The target was a bacterial addiction module antidote protein of the HigA family.

Target sequence: MIPEFAGTAESVSRDEGLYRPHPGDVFKRRCLSKSRLKQPEIAALMGISPKHLSRFINGHVSVQIELARKLESVTNISAAAWLNYQNAYDLYKTSSSKPAKQLIYG

Starting antibody Fv, numbered sequentially along each chain: VH: QVKLVQSGAEVKKPGASVKVSCKASGYTFTGYFIAWVRQAPGQGLEWIGEIFPANGIANYAQKFQGRATMTADTSTSTVYMELSSLRSEDTAVYYCARLNLFILALDVWGQGTTVTVSS VL: DIQMTQSPSSLSASVGDRVTITCQASQDISKYLNWYQQKPGKAPKLLIYYASTLLSGVPSRFSGSGSGTDYTFTISSLQPEDIATYYCQQDDELPVTFGGGTKVEIK

Structure prediction before any mutation:
Amino acid sequence: MIPEFAGTAESVSRDEGLYRPHPGDVFKRRCLSKSRLKQPEIAALMGISPKHLSRFINGHVSVQIELARKLESVTNISAAAWLNYQNAYDLYKTSSSKPAKQLIYG
Amino acid sequence: QVKLVQSGAEVKKPGASVKVSCKASGYTFTGYFIAWVRQAPGQGLEWIGEIFPANGIANYAQKFQGRATMTADTSTSTVYMELSSLRSEDTAVYYCARLNLFILALDVWGQGTTVTVSS
Amino acid sequence: DIQMTQSPSSLSASVGDRVTITCQASQDISKYLNWYQQKPGKAPKLLIYYASTLLSGVPSRFSGSGSGTDYTFTISSLQPEDIATYYCQQDDELPVTFGGGTKVEIK
């Protein structure tokens, strides 16, 4: 499922196994490509090391709340959106779980 | 249902400007880029640029830098694209489309707005 | 800018035929390549993203493949409703660029 918010399902596939980019790929292709600044300058604005930024861009660092807020500060794409992109990526990277033999309800 | 509805056809003279609107519904307007793509008669698709409505920041193809201006009105969930100094080569159908950052693709398109530039 | 060279520019095929369209990027685009269908008088419609991932509800006769600079779109068994122009589009870097299109007709 590709969430928008509040459980809506859109024209995009609902299968968790379908490709979803790492948020670093989203950042590279939509934020870096529009930037006049080089990566070390962006990292400085975010208050992180250039290595940390590079690892995020290359998919080696997950977006947690602190990084999401820093991404918001330099992109004005909300921290919630960055966390949602990370969640979609994480669900894509893991196998869909099999249903349990029973649900927890009586 | 996600939907993009565009303003009606326009006829303009060379040197004038045109402003096309694109009204979004059925999703969180401020959470997605809106791209503009045009198609001249019998020709392919040409990306003009995109805007992120939450902050109003736009990115333009170099060909349109200085002539195209995109704006967003979050209170009406509407994006506008204005093209100035029109020439006959600007005659085209102008589409808005939603860029879905979850998949990096244009997943919903407006119906198109025909702009005709003639003397 | 990344140039997208799409071929053929047009083709005619019979119902049931396998149709293949190719798209070549001027540089490696890391599978960030999308395919759109545009029927006459209509807006384009997304079919495939990330080279090979079908959008939900798209018939399984449509498929995509490729990596690096070379990408392929296939209709395994052409149907009358598949008459359209098909476009590839790279999303690896801005500006977004499209292939020139392939007009598919039934002969």

All structures were computed, and every binding outcome is a prediction drawn from them rather than a measurement.

When VH F102I and VL L55I were introduced into the starting sequence, predicted binding was greatly weakened. VH Phe102, in CDR-H3, had packed against target Asn84, Tyr85 and Ala88, whereas VL Leu55 made no consistent contact. The mutant could not be placed reliably on the target. Losing the aromatic ring was a plausible cause, although the mutations were not separated.

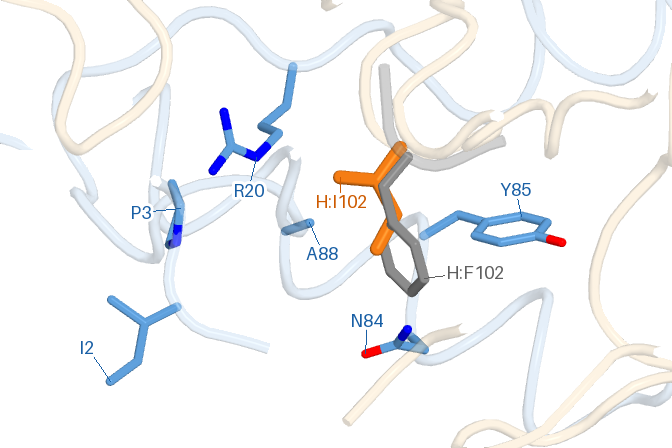
VH F102I near target Asn84, Tyr85 and Ala88, with the old side chain gray, the new one orange and target residues blue. Throughout, dashed lines are the polar contacts of just the one model drawn; the description keeps to bonds found in a majority of the models.

The VL Y32I/D92L variant, set against the same parent sequence, was predicted to be a much weaker binder. VL Tyr32 had hydrogen-bonded to target Tyr19 and Asp25 and lain against Arg29, with which VL Asp92 formed a salt bridge. Neither aliphatic replacement could make such polar bonds, and no dependable binding mode emerged.

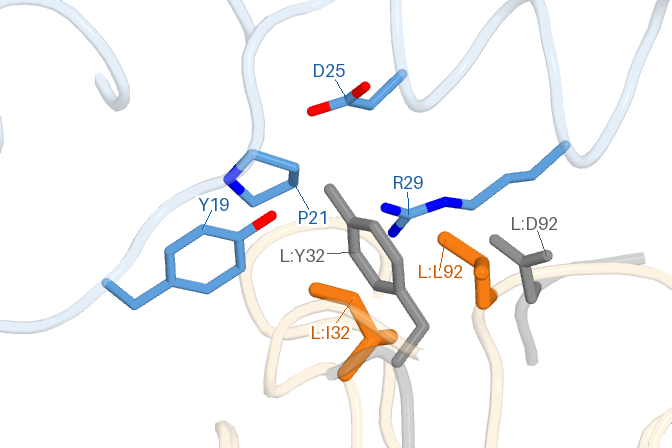
VL Y32I/D92L near target Tyr19, Asp25 and Arg29.

Incorporating VH N100Y reduced the expected affinity. Asn100 of CDR-H3 had only grazed target Val12, and the mutant's placement was uncertain, so the contacts offered no explanation.

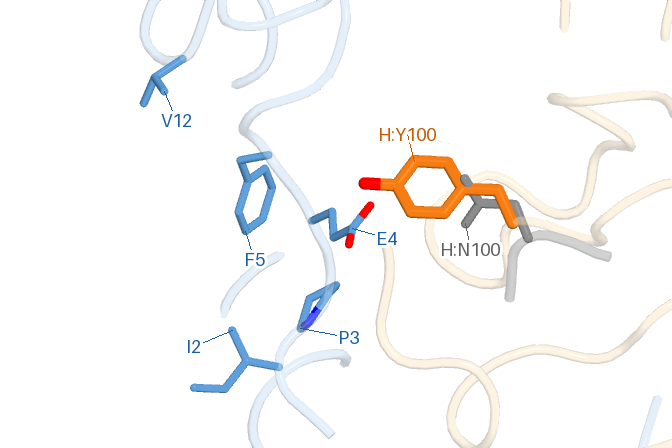
VH N100Y near target Phe5 and Val12.

The effect of VH N59F/F102Y was to strengthen modelled binding, and this design became the parent sequence. Phe59 in CDR-H2 packed on target Lys34, as asparagine had, while Tyr102 kept the contacts with target Asn84, Tyr85 and Ala88. VH Glu50 also gained a salt bridge to Lys34. A ring lying along the lysine's hydrocarbon stem may have steadied it for this pairing.

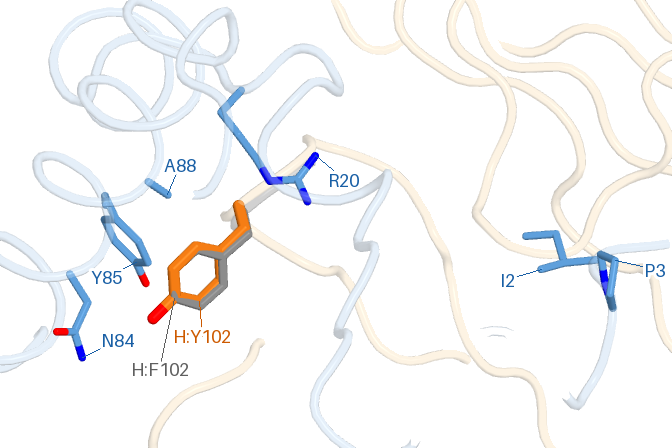
VH F102Y near target Asn84, Tyr85 and Ala88.

The VH F59V/VL Y50Q change seemed to hurt predicted binding. VH Val59 still met target Lys34, and Gln50 in CDR-L2 still met target Tyr19, but the antibody shifted. Both mutations removed flat rings, and either could have left a poorer packing surface.

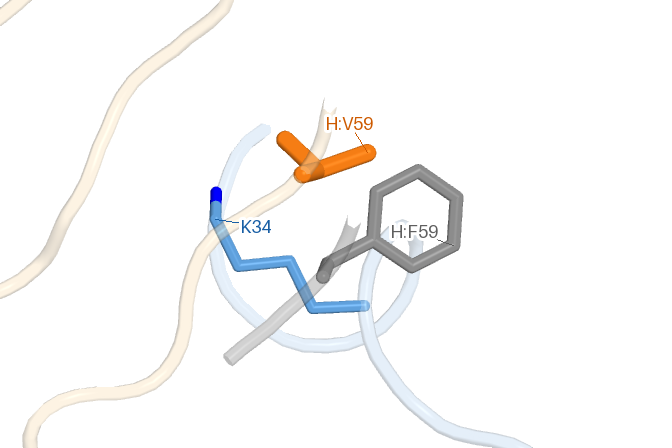
VH F59V beside target Lys34.

With VL D92E/L94S in the parent sequence, computed binding was essentially unchanged, and the pair was not kept. In CDR-L3, Glu92 preserved the salt bridge to target Arg29, while Ser94 gave up the leucine's packing on Lys34 and merely brushed Ser33. Together, a longer acid and a smaller neighbor were tolerated.

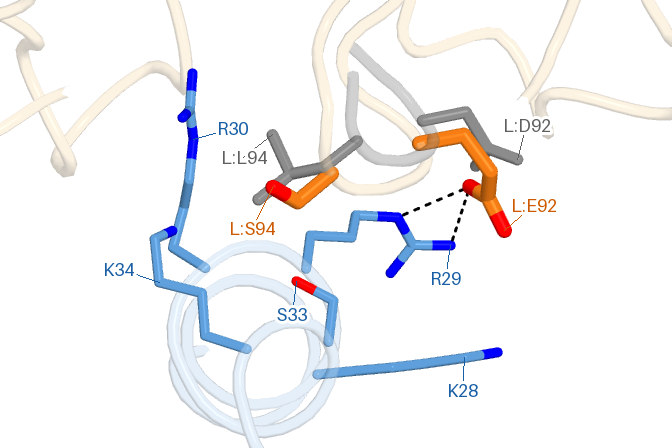
VL D92E/L94S near target Arg29, Ser33 and Lys34.

The VH F59N/VL S30D variant was a weaker predicted binder than the parent sequence. The restored VH Asn59 still touched target Lys34, but the binding geometry moved. VL Asp30, like the serine, scarcely reached target Arg29 and formed no salt bridge. The result was consistent with a preference for a ring at VH 59, without proving it.

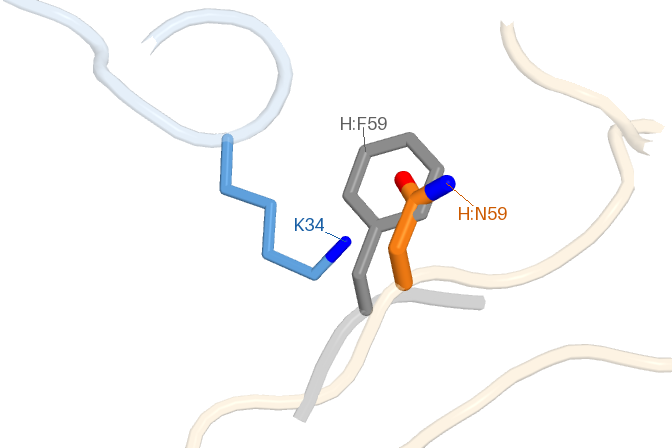
VH F59N beside target Lys34.

Incorporating VL Y50H boosted the modelled affinity, and the mutation was carried forward. Histidine packed on target Tyr19 just as tyrosine had, while VH Glu50 lost its packing on target Arg30. These contacts did not explain the gain, though a compact ring may have fitted better beside Tyr19.

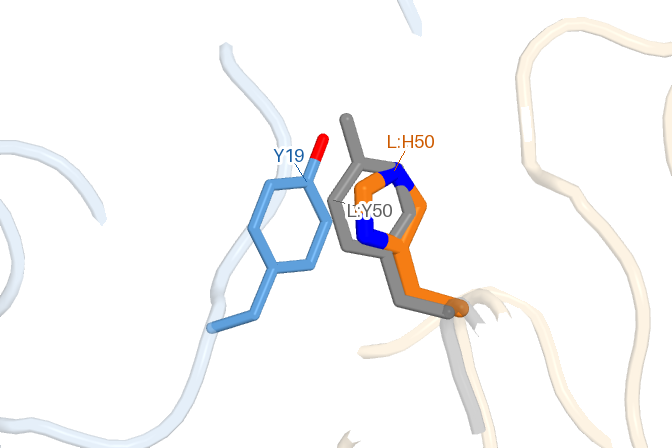
VL Y50H beside target Tyr19.

What VH F52H/I103M did to predicted binding was to strengthen it, giving a new parent sequence. His52 in CDR-H2 retained the contact with target Ile77. Ile103 in CDR-H3 had packed on target Arg20, but methionine only skimmed Arg20 and Pro21. Meanwhile, VH Phe33 and Glu50 came to rest against target Arg30. The benefit may have come from this closer fit around the arginine, and could not be assigned to either mutation.

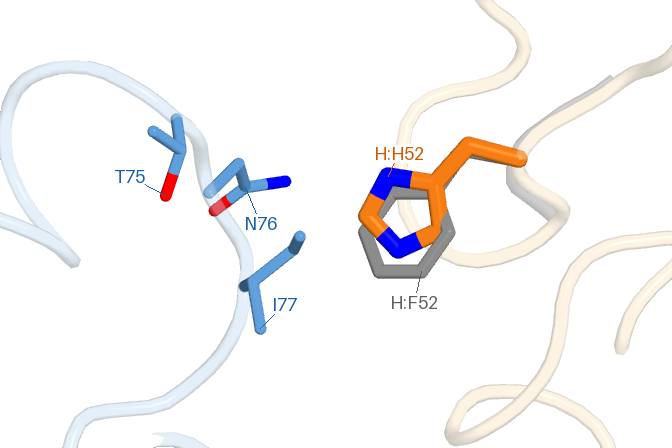
VH F52H near target Thr75, Asn76 and Ile77.

The VH G31N/VL T53W change appeared to harm computed binding. VH Asn31 remained peripheral, just reaching target Ser78 and Tyr85. In CDR-L2, Thr53 had packed on target Leu18, and tryptophan spread over Gly17, Leu18, Tyr19 and Tyr92. The wider contact did not account for the decline. The bulky ring, or the loss of glycine's backbone freedom, may have imposed a cost.

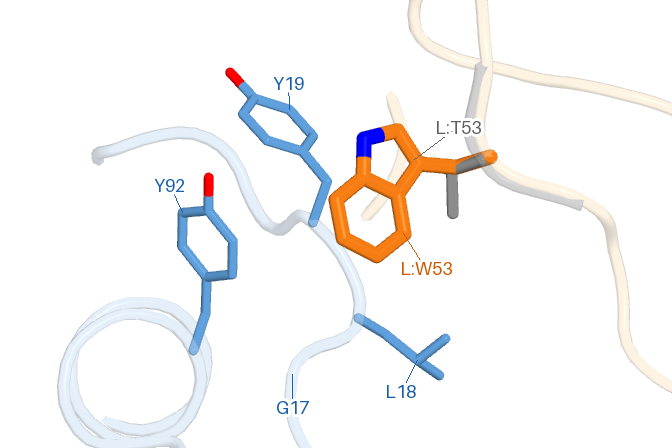
VL T53W near target Gly17, Leu18, Tyr19 and Tyr92.

When VH L104Y was introduced, predicted binding fell sharply. Leu104 of CDR-H3 had rested on target Pro21. Tyrosine also reached Asp25, Val26 and Arg29, hydrogen-bonding to Asp25 and to the backbone of Asp25 and Val26, while VL Tyr32 lost its packing on Asp25. The larger side chain probably crowded the site, at a cost its new bonds could not repay.

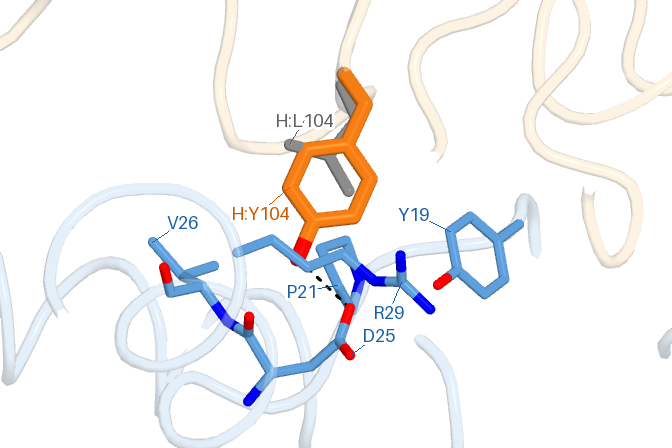
VH L104Y near target Pro21, Asp25, Val26 and Arg29, with the old binder overlaid on the new pose.

The VH A54Y/VL T53R variant was expected to bind far more weakly than the parent sequence. VH Tyr54, like alanine, hardly touched target Asn76. VL Arg53 packed on target Tyr19 instead of Leu18 and found no acidic partner. Both designs that enlarged VL 53 had now fared worse, suggesting that a small residue suited it, although each carried a second mutation.

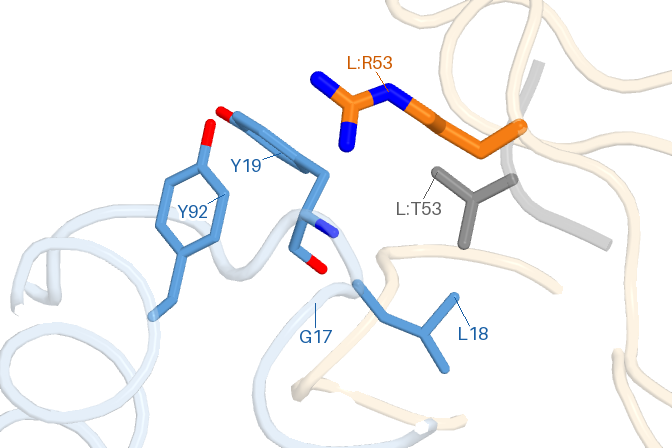
VL T53R near target Leu18 and Tyr19.

Incorporating the reversion VH Y102F did not appreciably alter predicted affinity, so tyrosine stayed. Both rings packed on target Asn84, Tyr85 and Ala88, and the hydroxyl appeared dispensable. By inference, the earlier gain from VH N59F/F102Y owed more to Phe59.

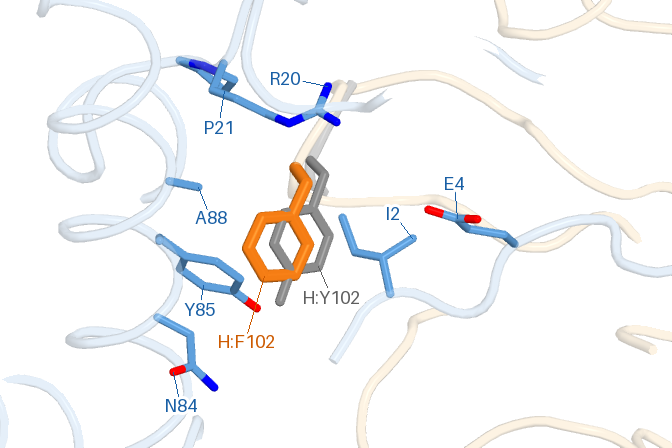
VH Y102F near target Asn84, Tyr85 and Ala88.

The effect of VH L99D/VL Y32A was to strengthen computed binding, and both mutations entered the parent sequence. Leu99 in CDR-H3 had simply packed on target Arg30, whereas aspartate added a salt bridge, and VH Glu50 lost its own. VL Ala32 surrendered the hydrogen bonds to target Tyr19 and Asp25 and barely reached Arg29. As the antibody repositioned, VH Leu104 met Asp25, and VH His52 left target Ile77 to hydrogen-bond with Lys34. The new charge pair and the vacated space may both have contributed. Evidently VL Tyr32 was not indispensable in this setting.

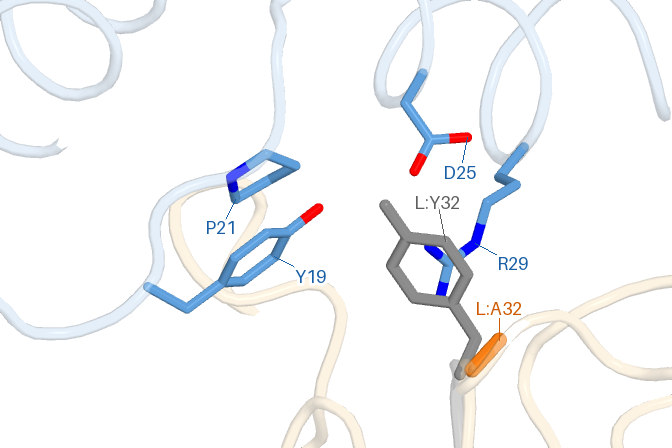
VL Y32A near target Tyr19, Asp25 and Arg29.

The VH L101W/VL D91Q change seemed to do little to predicted binding and was not adopted. VH Leu101 had packed on target Val26, Arg30 and Tyr85, and tryptophan added Cys31 and Ile77. In CDR-L3, Asp91 had formed salt bridges with target Arg29 and Arg30, but neutral glutamine offered only hydrogen bonds to Arg30. The complex shifted, and the bridge from VH Glu50 to target Lys34 broke. Added packing may have offset the lost charge pairs.

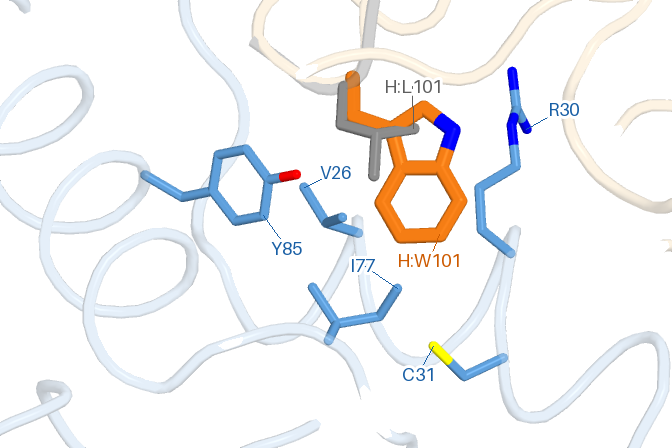
VH L101W near target Val26, Arg30, Cys31, Ile77 and Tyr85.

When VH G31D/VL D91Q was introduced, modelled binding was weakened. VH Asp31 hydrogen-bonded to target Ser78, packed on Ala81 and bonded to Tyr85 through the backbone. VL Gln91 again traded the bridges to both arginines for hydrogen bonds to Arg30, although VL Asp92 regained a bridge to Arg29. VH His52 also lost hold of target Lys34. Removing the acid at VL 91 was a likely cost, but replacing VH Gly31 had now accompanied two declines and could also have been responsible.

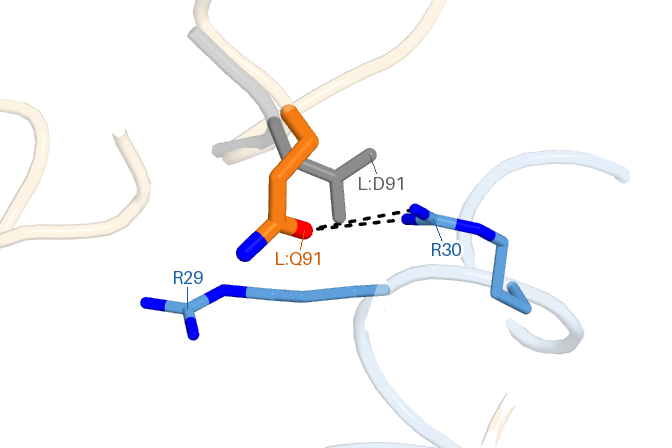
VL D91Q beside target Arg29 and Arg30.

The best design overall carried VH F52H/N59F/L99D/F102Y/I103M and VL Y32A/Y50H. Its interface was modelled with confidence, and it was predicted to bind far better than the starting antibody.

Final sequence: VH: QVKLVQSGAEVKKPGASVKVSCKASGYTFTGYFIAWVRQAPGQGLEWIGEIHPANGIAFYAQKFQGRATMTADTSTSTVYMELSSLRSEDTAVYYCARDNLYMLALDVWGQGTTVTVSS VL: DIQMTQSPSSLSASVGDRVTITCQASQDISKALNWYQQKPGKAPKLLIYHASTLLSGVPSRFSGSGSGTDYTFTISSLQPEDIATYYCQQDDELPVTFGGGTKVEIK

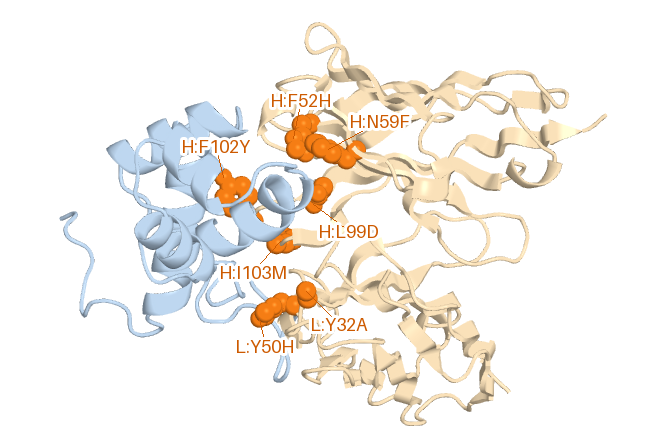
The final complex, with the target pale blue, the binder pale orange and side chains that differ from the start as orange spheres.

For this target, the predictions favored acidic side chains facing the basic helix that carries Arg29, Arg30 and Lys34. VL Asp91 paired with both arginines, VH Asp99 with Arg30 and VH Glu50 with Lys34, which was also flanked by VH His52 and Phe59. Around these charges they favored well-fitted packing: an aromatic residue at VH 102 against target Asn84, Tyr85 and Ala88, a hydrophobic one at VH 101 against Val26 and Tyr85, and leucine at VH 104 against Pro21 and the helix. The target loop bearing Leu18, Tyr19 and Arg20 was suited by histidine at VL 50, threonine at VL 53 and hydrogen bonds from framework VL Tyr49.

The predictions argued against tyrosine at VH 100 or VH 104. Less certainly, because these mutations came in pairs, they discouraged removing the rings at VH 59 and VH 102, enlarging VL 53, replacing VH Gly31 or neutralizing VL Asp91. Extra contacts alone did not make a better predicted binder, and fit and charge pairing appeared to matter more.